Q: The target is acylphosphatase from Acaryochloris marina, and the binder is a nanobody of 115 residues.

Target sequence: MMPNIICLKAVISGKVQGVGYRYSTRAKAQSLGLVGWVRNLPDGRVEAMAEGERTQVDKLIEWFKQGPPAAEVSKVDVDEESLGEFRAFEILR

Starting nanobody: QVQLQESGGGLVQPGGSLRLSCAASGSVSSIIYMGWYRQPPGKQREWVATIYDEDLKYYADSVKGRFAISRDNAKNTVYLQMNDLKPEDTAVYYCNADTGSGSSWGQGTQVTVSS

This is the structural model for those sequences.
């Protein structure tokens, strides 16, 4: 059976900047074998793009609901996206 | 798998200090961060502090300025220096480590702050 490779975009709301969210997201994504990126939005939210095997992407998305210990996540909005040409999981500015 | 062993709890007077230790063993290279939680009597476990490395540390508001988290990489040990202790700091303190695929927890060490 062929692997099910997907790309999801997540927007995370709450107390999610200045709490280690981007660092934790990159570390988590790397451990799951995922590629994509994570960044802070100007309005205080965090945005991430995660691509890889569906089971592993779903694990990352589920983790976003809690985030790192210092975070207070109020909402995670998720949309499917077209596959990208990512080579690693990066923190963007 | 990561195993965690806490130590350093005890009975202390208000205003006193304690240093907790948490030694990690097993698959320690997979650890993303370590930290401390506490469970006060009759209450839910609450977050205290997290360390990713010496340049990236976070604290709960209730302990900022009084507690300091640190790490000795050679010993795979994390410390919680607790100063200016107050009765409300009384709790079982639990060490925690996150590996990306799951969390590991110690068995806890009791801290009692009482006159």
């Amino acid at each position: 059976m062929m692997p099910n490779i997907i790309c999801l975009k997540a927007v995370i709301s709450g107390k999610v900047q200045g709490v280690g969210y981007r660092y934790s997201t990159r570390a988590k994504a790397q451990s799951l074998g995922l590629v994509g990126w994570v960044r802070n939005l100007p309005d205080g939210r965090v945005e991430a793009m995660a691509e890889g095997e569906r089971t592993q992407v779903d694990k990352l998305i589920e983790w976003f609901k809690q985030g790192p210990p210092a975070a207070e996540v109020s909402k995670v909005d998720v949309d499917e996206e077209s596959l990208g040409e990512f080579r690693a999981f990066e923190i963007l500015r | 798998q990561v195993q965690l062993q806490e130590s350093g709890g005890g009975l202390v007077q208000p205003g006193g200090s304690l240093r907790l230790s948490c030694a990690a063993s097993g698959s320690v290279s997979s650890i993303i961060y370590m930290g401390w939680y506490r469970q006060p009597p009759g209450k839910q476990r609450e977050w205290v502090a997290t360390i990713y490395d010496e340049d990236l540390k976070y604290y709960a508001d209730s302990v900022k300025g009084r507690f300091a988290i640190s790490r000795d990489n050679a010993k795979n040990t994390v410390y919680l220096q607790m100063n200016d202790l107050k009765p409300e700091d009384t709790a079982v303190y639990y060490c925690n480590a996150d590996t990306g695929s799951g969390s590991s927890w110690g068995q806890g060490t009791q801290v009692t702050v009482s006159s």

How does this design sit on the target?

A: The structures and outcomes here are all predictions, with no binding measurements behind them. Residues are numbered sequentially along each chain, not by an antibody scheme.

The nanobody covers a helical stretch of the target and two loops. On the helix, its Tyr52 and Leu56 lie against Tyr23, Tyr52 also hydrogen-bonds to Ser24, Ile32 touches Ala27, and the Gly100 backbone hydrogen-bonds to Lys28. Its Tyr58 rests on one target loop, at Val19 and Gly20. On the other, the target's Pro69 meets the binder's Tyr33, Thr50 and Trp47, a framework residue that also reaches Ala70.

Q: What happens on mutating the binder's tyrosine 58 to arginine, in CDR2?

A: The predicted effect is strongly negative. Tyr58 covers the target's Val19 and Gly20 and hydrogen-bonds to the Gly20 backbone, whereas the arginine candidate cannot be placed reliably. Glycine leaves its backbone exposed, and a flat ring probably suits that surface better than a flexible, charged chain.

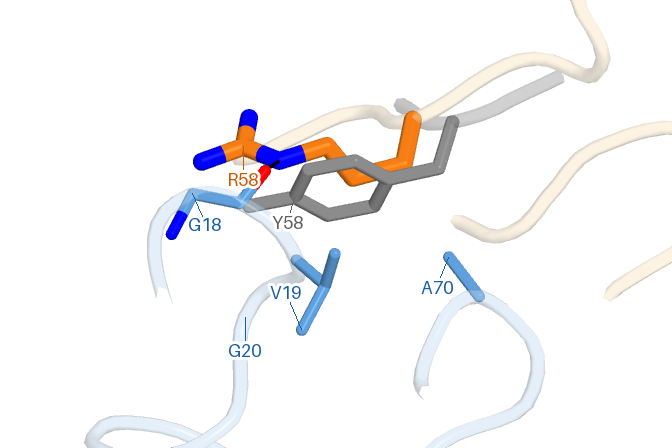
Tyrosine 58 to arginine, with the old side chain gray, the new one orange, and the target's Gly18, Val19, Gly20 and Ala70 blue. These views use one predicted model apiece and draw its polar contacts as dashes; only those that persist from model to model count as bonds in the text.

Q: And isoleucine 32 to glycine, in CDR1?

A: This candidate is expected to be a weaker binder. Glycine removes the side chain that touches the target's Ala27, and no dependable binding arrangement emerges. Lost hydrophobic contact or a looser CDR1 could be responsible.

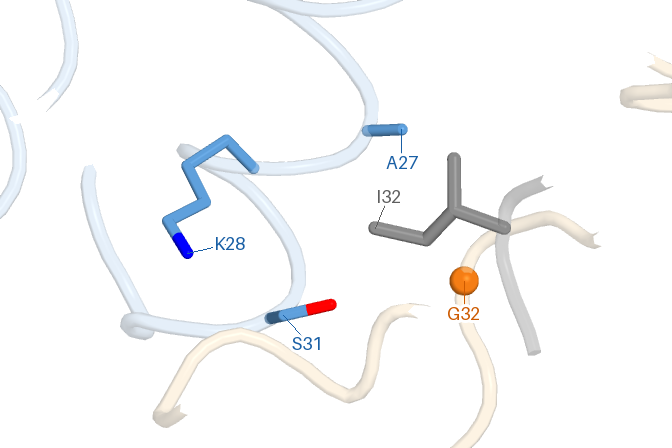
Isoleucine 32 to glycine, beside the target's Ala27, Lys28 and Ser31.

Q: What about aspartate 98 to glutamate, in CDR3?

A: Predicted binding is improved. Asp98 only grazes the target's Lys28, while Glu98 forms a salt bridge with it, and the binder's Thr99 gains a backbone hydrogen bond to the same lysine. The charge is unchanged, so the extra methylene probably supplies the reach needed to pair up. This candidate becomes the parent sequence.

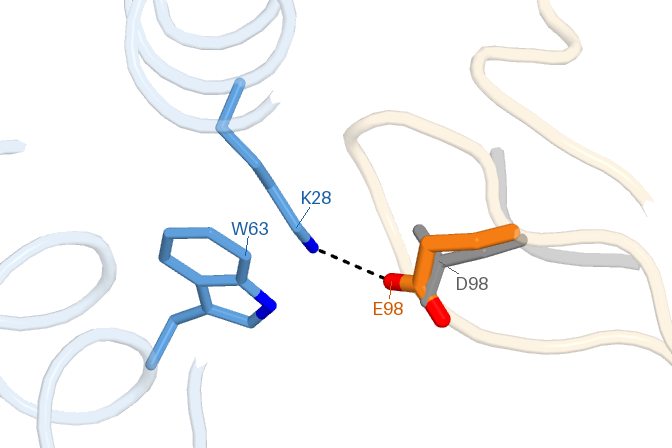
Aspartate 98 to glutamate, with the target's Lys28 and Trp63.

Q: How does glutamate 98 to tyrosine fare?

A: It brings a large predicted loss. A neutral tyrosine cannot keep the salt bridge to the target's Lys28, and the nanobody's placement becomes uncertain. Taken with aspartate, this suggests that the position needs both length and negative charge.

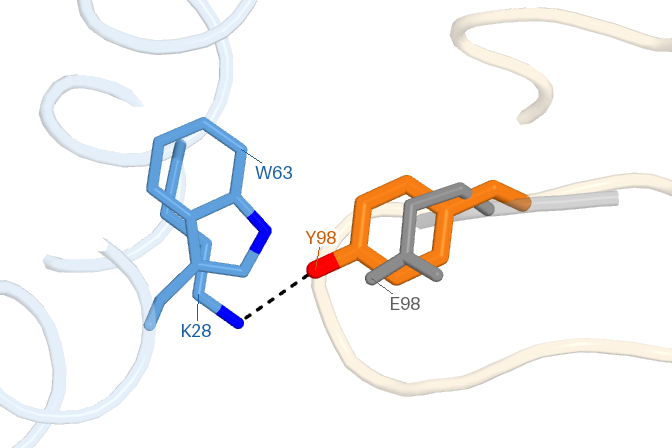
Glutamate 98 to tyrosine, with the target's Lys28 and Trp63.

Q: Nearby in CDR3, what does glycine 100 to leucine do?

A: The modelled interface deteriorates sharply. Gly100 comes close enough to hydrogen-bond to the target's Lys28 through its backbone, but with leucine there is no trustworthy picture of the complex. A bulky, branched side chain may not fit at such close range.

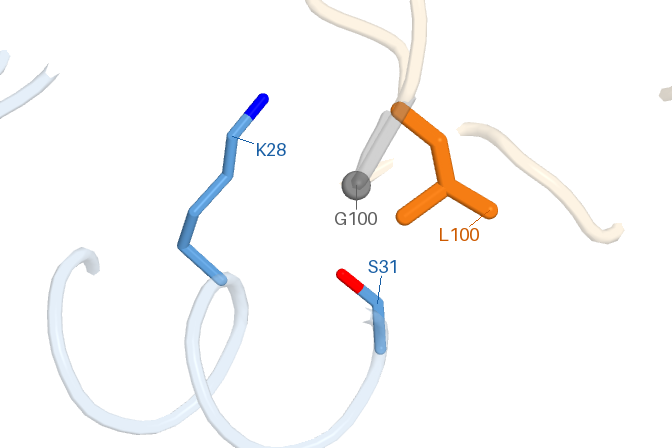
Glycine 100 to leucine, near the target's Lys28 and Ser31.

Q: And glutamate 54 to aspartate, in CDR2?

A: Predicted binding is greatly reduced. Glu54 has no consistent contact with the target and the candidate has no well-defined placement, so the contacts do not explain this result. An effect on the shape of CDR2 is one possibility.

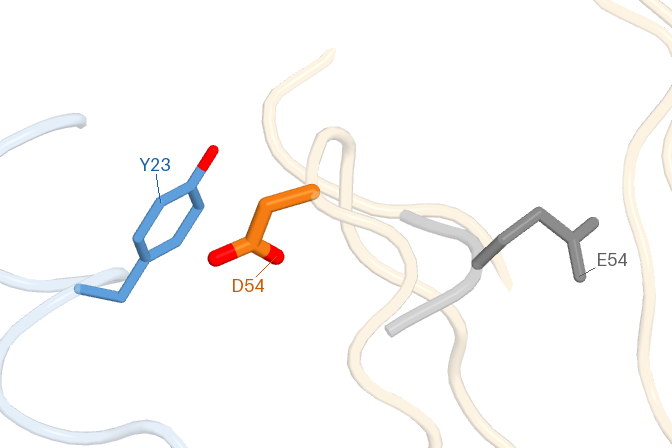
Glutamate 54 to aspartate, overlaid on the parent's pose near the target's Tyr23.

Q: What comes of tyrosine 52 to methionine, in the same loop?

A: A large predicted gain. Tyr52 leans on the target's Tyr23 and hydrogen-bonds to Ser24. Met52 gives up that bond but touches Gly20, Tyr23 and Pro68, and its backbone hydrogen-bonds to Tyr23. The slim, flexible hydrophobic chain seems to settle where the helix and both loops meet, as a rigid ring may be unable to. The parent sequence now carries Met52 and Glu98.

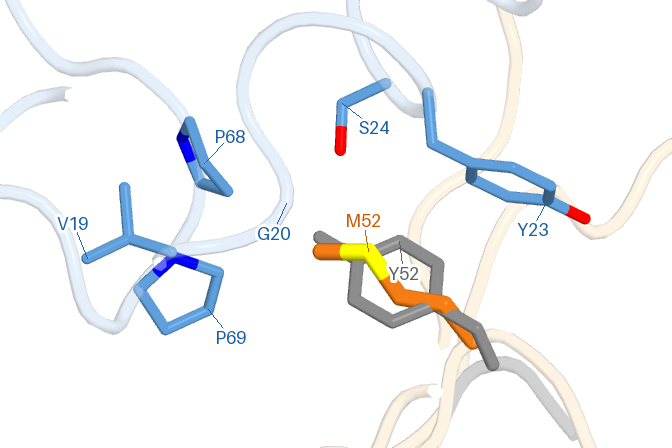
Tyrosine 52 to methionine, among the target's Gly20, Tyr23, Ser24 and Pro68.

Q: On that parent, what is the effect of tyrosine 58 to isoleucine?

A: The predicted effect is negative. In this parent, Tyr58 spans the target's Val19, Gly20 and Ala70 and hydrogen-bonds to the Gly20 backbone. Isoleucine keeps only the Val19 contact, which suggests that hydrophobicity alone cannot replace the broad ring and its hydroxyl.

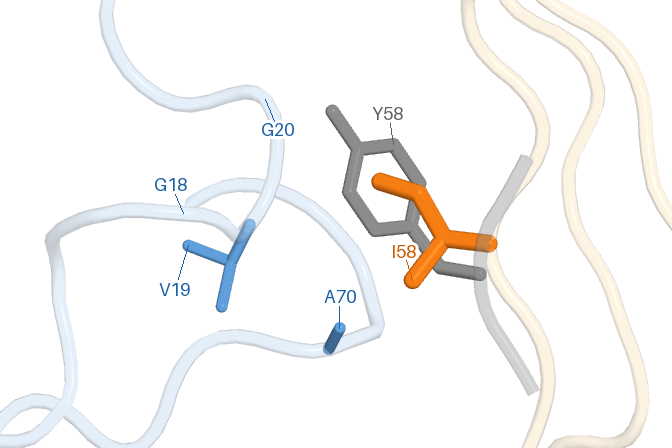
Tyrosine 58 to isoleucine, with the target's Val19, Gly20 and Ala70.

Q: How about isoleucine 32 to tryptophan?

A: That is expected to be a much weaker binder. Ile32 contacts the target's Ala27 and Lys28. Tryptophan keeps both and adds Ser31, while the binder's Tyr58 picks up Gly18. However, the Glu98 salt bridge and the backbone hydrogen bonds from Thr99 and Gly100 to Lys28 all disappear. The large indole apparently disrupts CDR3's hold on the lysine, at a cost the added packing does not repay.

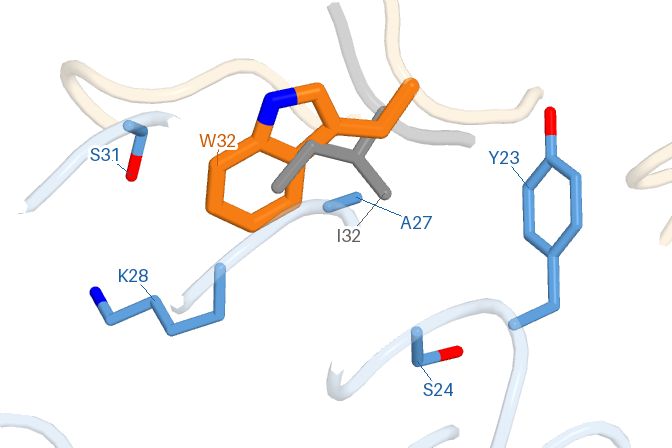
Isoleucine 32 to tryptophan, beside the target's Ala27, Lys28 and Ser31.

Q: What does tyrosine 58 to valine give?

A: A large predicted loss. Valine touches only the target's Ala70, leaving Val19 and Gly20 without this side chain's packing or hydrogen bond. It is probably too short to bridge the two target loops.

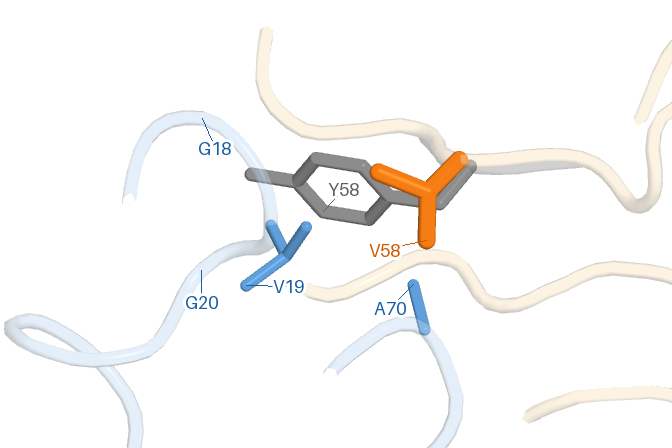
Tyrosine 58 to valine, with the target's Val19, Gly20 and Ala70.

Q: And tyrosine 58 to arginine, now that the parent has Met52 and Glu98?

A: Predicted binding is again greatly reduced. This time arginine can be placed, touching the target's Ala70 and hydrogen-bonding to the Gly18 backbone, but the contacts with Val19 and Gly20 are gone. A hydrogen bond elsewhere on the loop seems a poor substitute for the ring's fit.

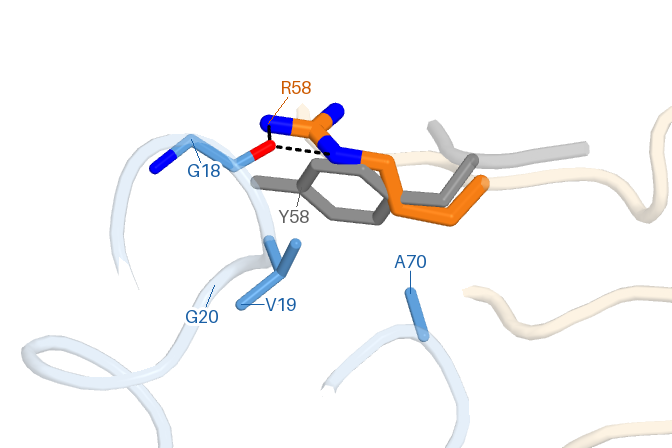
Tyrosine 58 to arginine, with the target's Gly18, Val19, Gly20 and Ala70.

Q: In CDR1, what follows from tyrosine 33 to arginine?

A: The modelled interface deteriorates severely. Tyr33 lies against the target's Ser24 and Pro69, and with arginine the way the proteins meet is unclear. Aromatic rings often stack well on proline, so losing that pairing is a plausible cause.

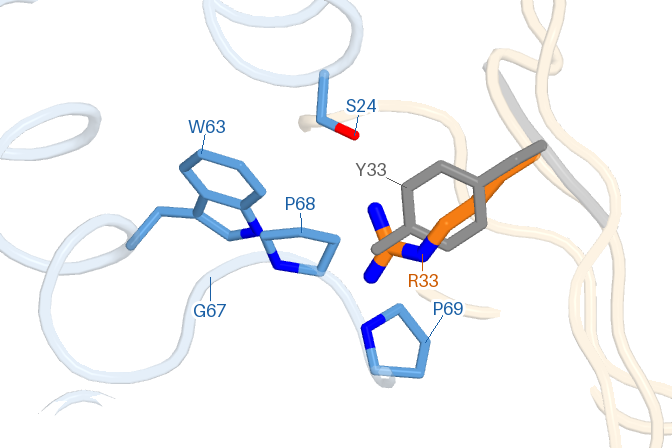
Tyrosine 33 to arginine, overlaid on the parent's pose near the target's Ser24, Trp63 and Pro69.

Q: What about tyrosine 33 to glutamine?

A: Here too the predicted effect is strongly negative. Glutamine hydrogen-bonds to the target's Ser24 but loses the tyrosine's packing, including that against Pro69. Since both a charged and a neutral polar replacement fall short, the ring's surface is probably what matters.

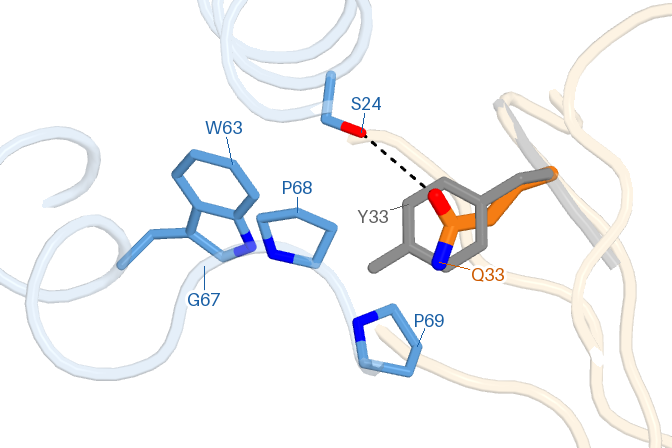
Tyrosine 33 to glutamine, near the target's Ser24, Trp63 and Pro69.

Q: How does tyrosine 58 to proline compare with the parent sequence?

A: It is expected to be a far weaker binder. Proline retains only the contact with the target's Ala70. The binder's Leu56 now touches Gly20, but the tyrosine's hydrogen bond is lost. Proline also lacks a backbone NH and may distort the strand it sits in.

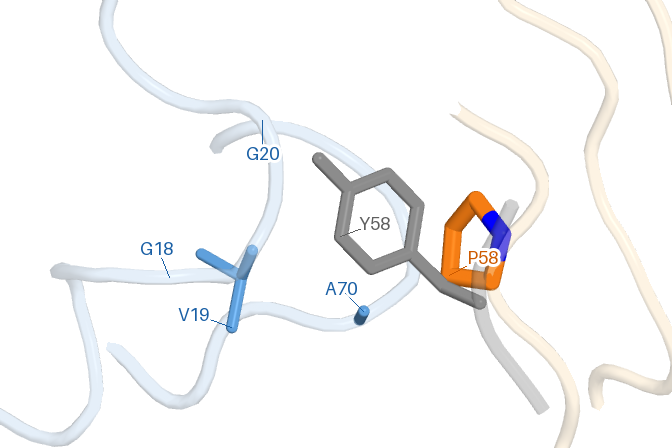
Tyrosine 58 to proline, with the target's Val19, Gly20 and Ala70.

Q: And leucine 56 to phenylalanine, in CDR2?

A: Predicted binding is reduced. Leu56 rests against the target's Tyr23, whereas phenylalanine makes no lasting contact with the target. Two aromatic rings can stack, but the geometry here apparently does not allow it.

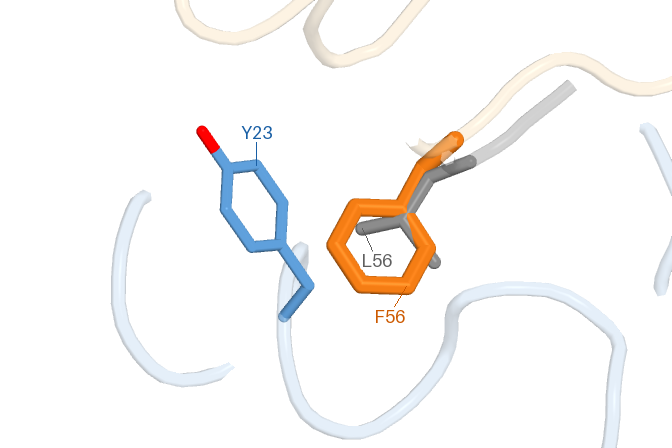
Leucine 56 to phenylalanine, beside the target's Tyr23.

Q: What happens with glycine 100 to alanine?

A: Predicted binding is essentially unchanged. Alanine keeps the backbone hydrogen bond to the target's Lys28 and adds contacts with Ser31 and Leu32, without evident benefit. There seems to be room for a methyl group, though the earlier leucine candidate argues against much more. The parent sequence keeps glycine.

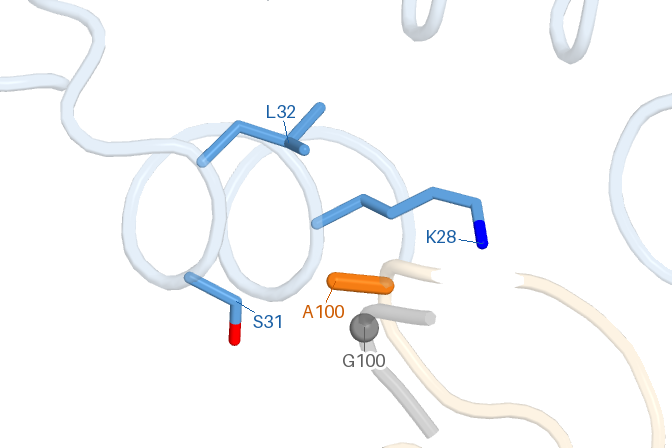
Glycine 100 to alanine, near the target's Lys28, Ser31 and Leu32.

Q: What is the outcome for leucine 56 to isoleucine?

A: A predicted loss. Both side chains touch the target's Tyr23, so the contacts alone do not account for it. Isoleucine branches closer to the backbone, which might alter the fit or the loop's shape.

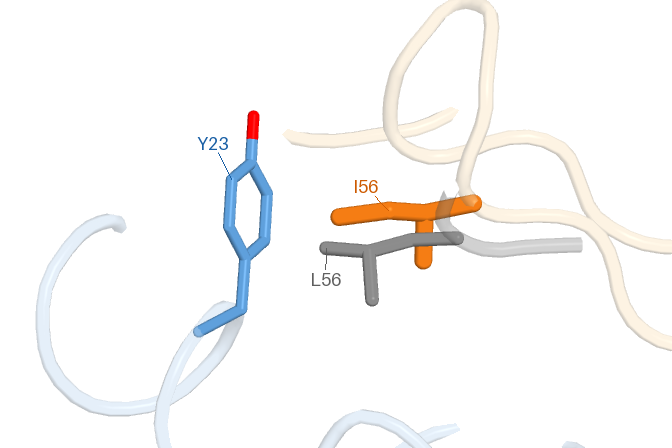
Leucine 56 to isoleucine, beside the target's Tyr23.

Q: And methionine 52 to leucine?

A: The modelled interface deteriorates. Leucine still touches the target's Tyr23, but loses Gly20, Pro68 and the backbone hydrogen bond to Tyr23. The binder's Tyr58 also loses its hydrogen bond to Gly20. With both leucine and tyrosine behind methionine, a long, unbranched chain appears to fit this junction best.

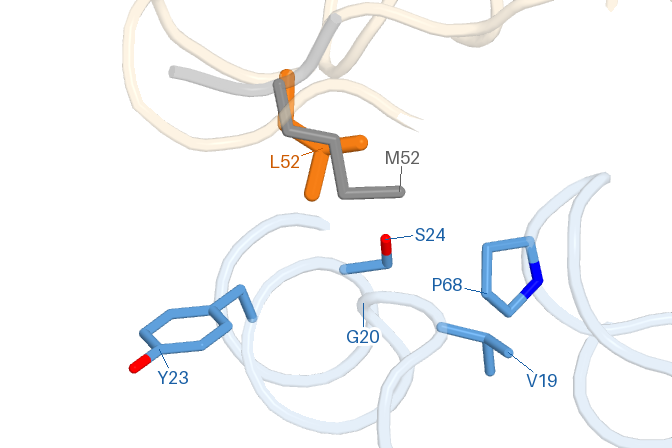
Methionine 52 to leucine, among the target's Gly20, Tyr23 and Pro68.

Q: Which design comes out best overall?

A: The one with two mutations, aspartate 98 to glutamate and tyrosine 52 to methionine. It is expected to be a much stronger binder than the starting design, and its interface is modelled with confidence.

Final nanobody: QVQLQESGGGLVQPGGSLRLSCAASGSVSSIIYMGWYRQPPGKQREWVATIMDEDLKYYADSVKGRFAISRDNAKNTVYLQMNDLKPEDTAVYYCNAETGSGSSWGQGTQVTVSS

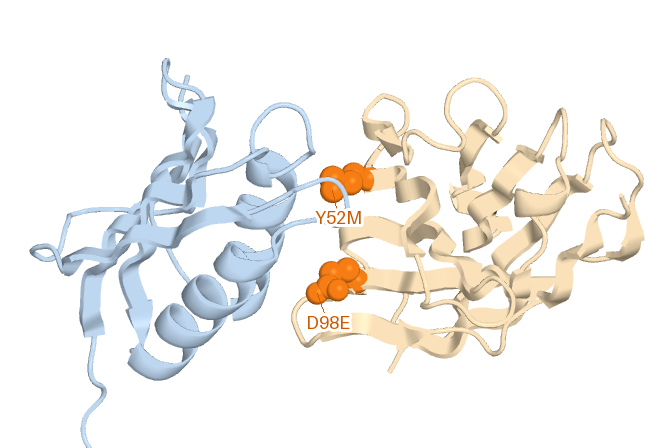
The whole final complex, with the target pale blue, the binder pale orange, and the Met52 and Glu98 side chains as orange spheres.

Q: So what does this target want from a binder?

A: The predictions favor closely fitted packing across the helix and both loops, together with a polar hold on the target's Lys28. That hold comes from glutamate at binder position 98, supported by the backbones of residues 99 and 100, with glycine or alanine at 100.

For packing, they favor flexible methionine at 52 among the target's Gly20, Tyr23 and Pro68, tyrosine at 58 across Val19, Gly20 and Ala70, and tyrosine at 33 against Ser24 and Pro69. Medium-sized aliphatic residues complete the surface, with the binder's Leu56 on Tyr23 and its Ile32 on Ala27 and Lys28. Its Trp47 also contacts Pro69 and Ala70, though no mutation tests it.

They disfavor replacing the rings at 33 and 58, putting large side chains at 32 or 100, stripping the side chain from 32, and removing the charge at 98. Even conservative swaps at 52, 54 and 56 bring predicted losses, and extra contacts appear not to help when they cost the bonds to the target's Lys28.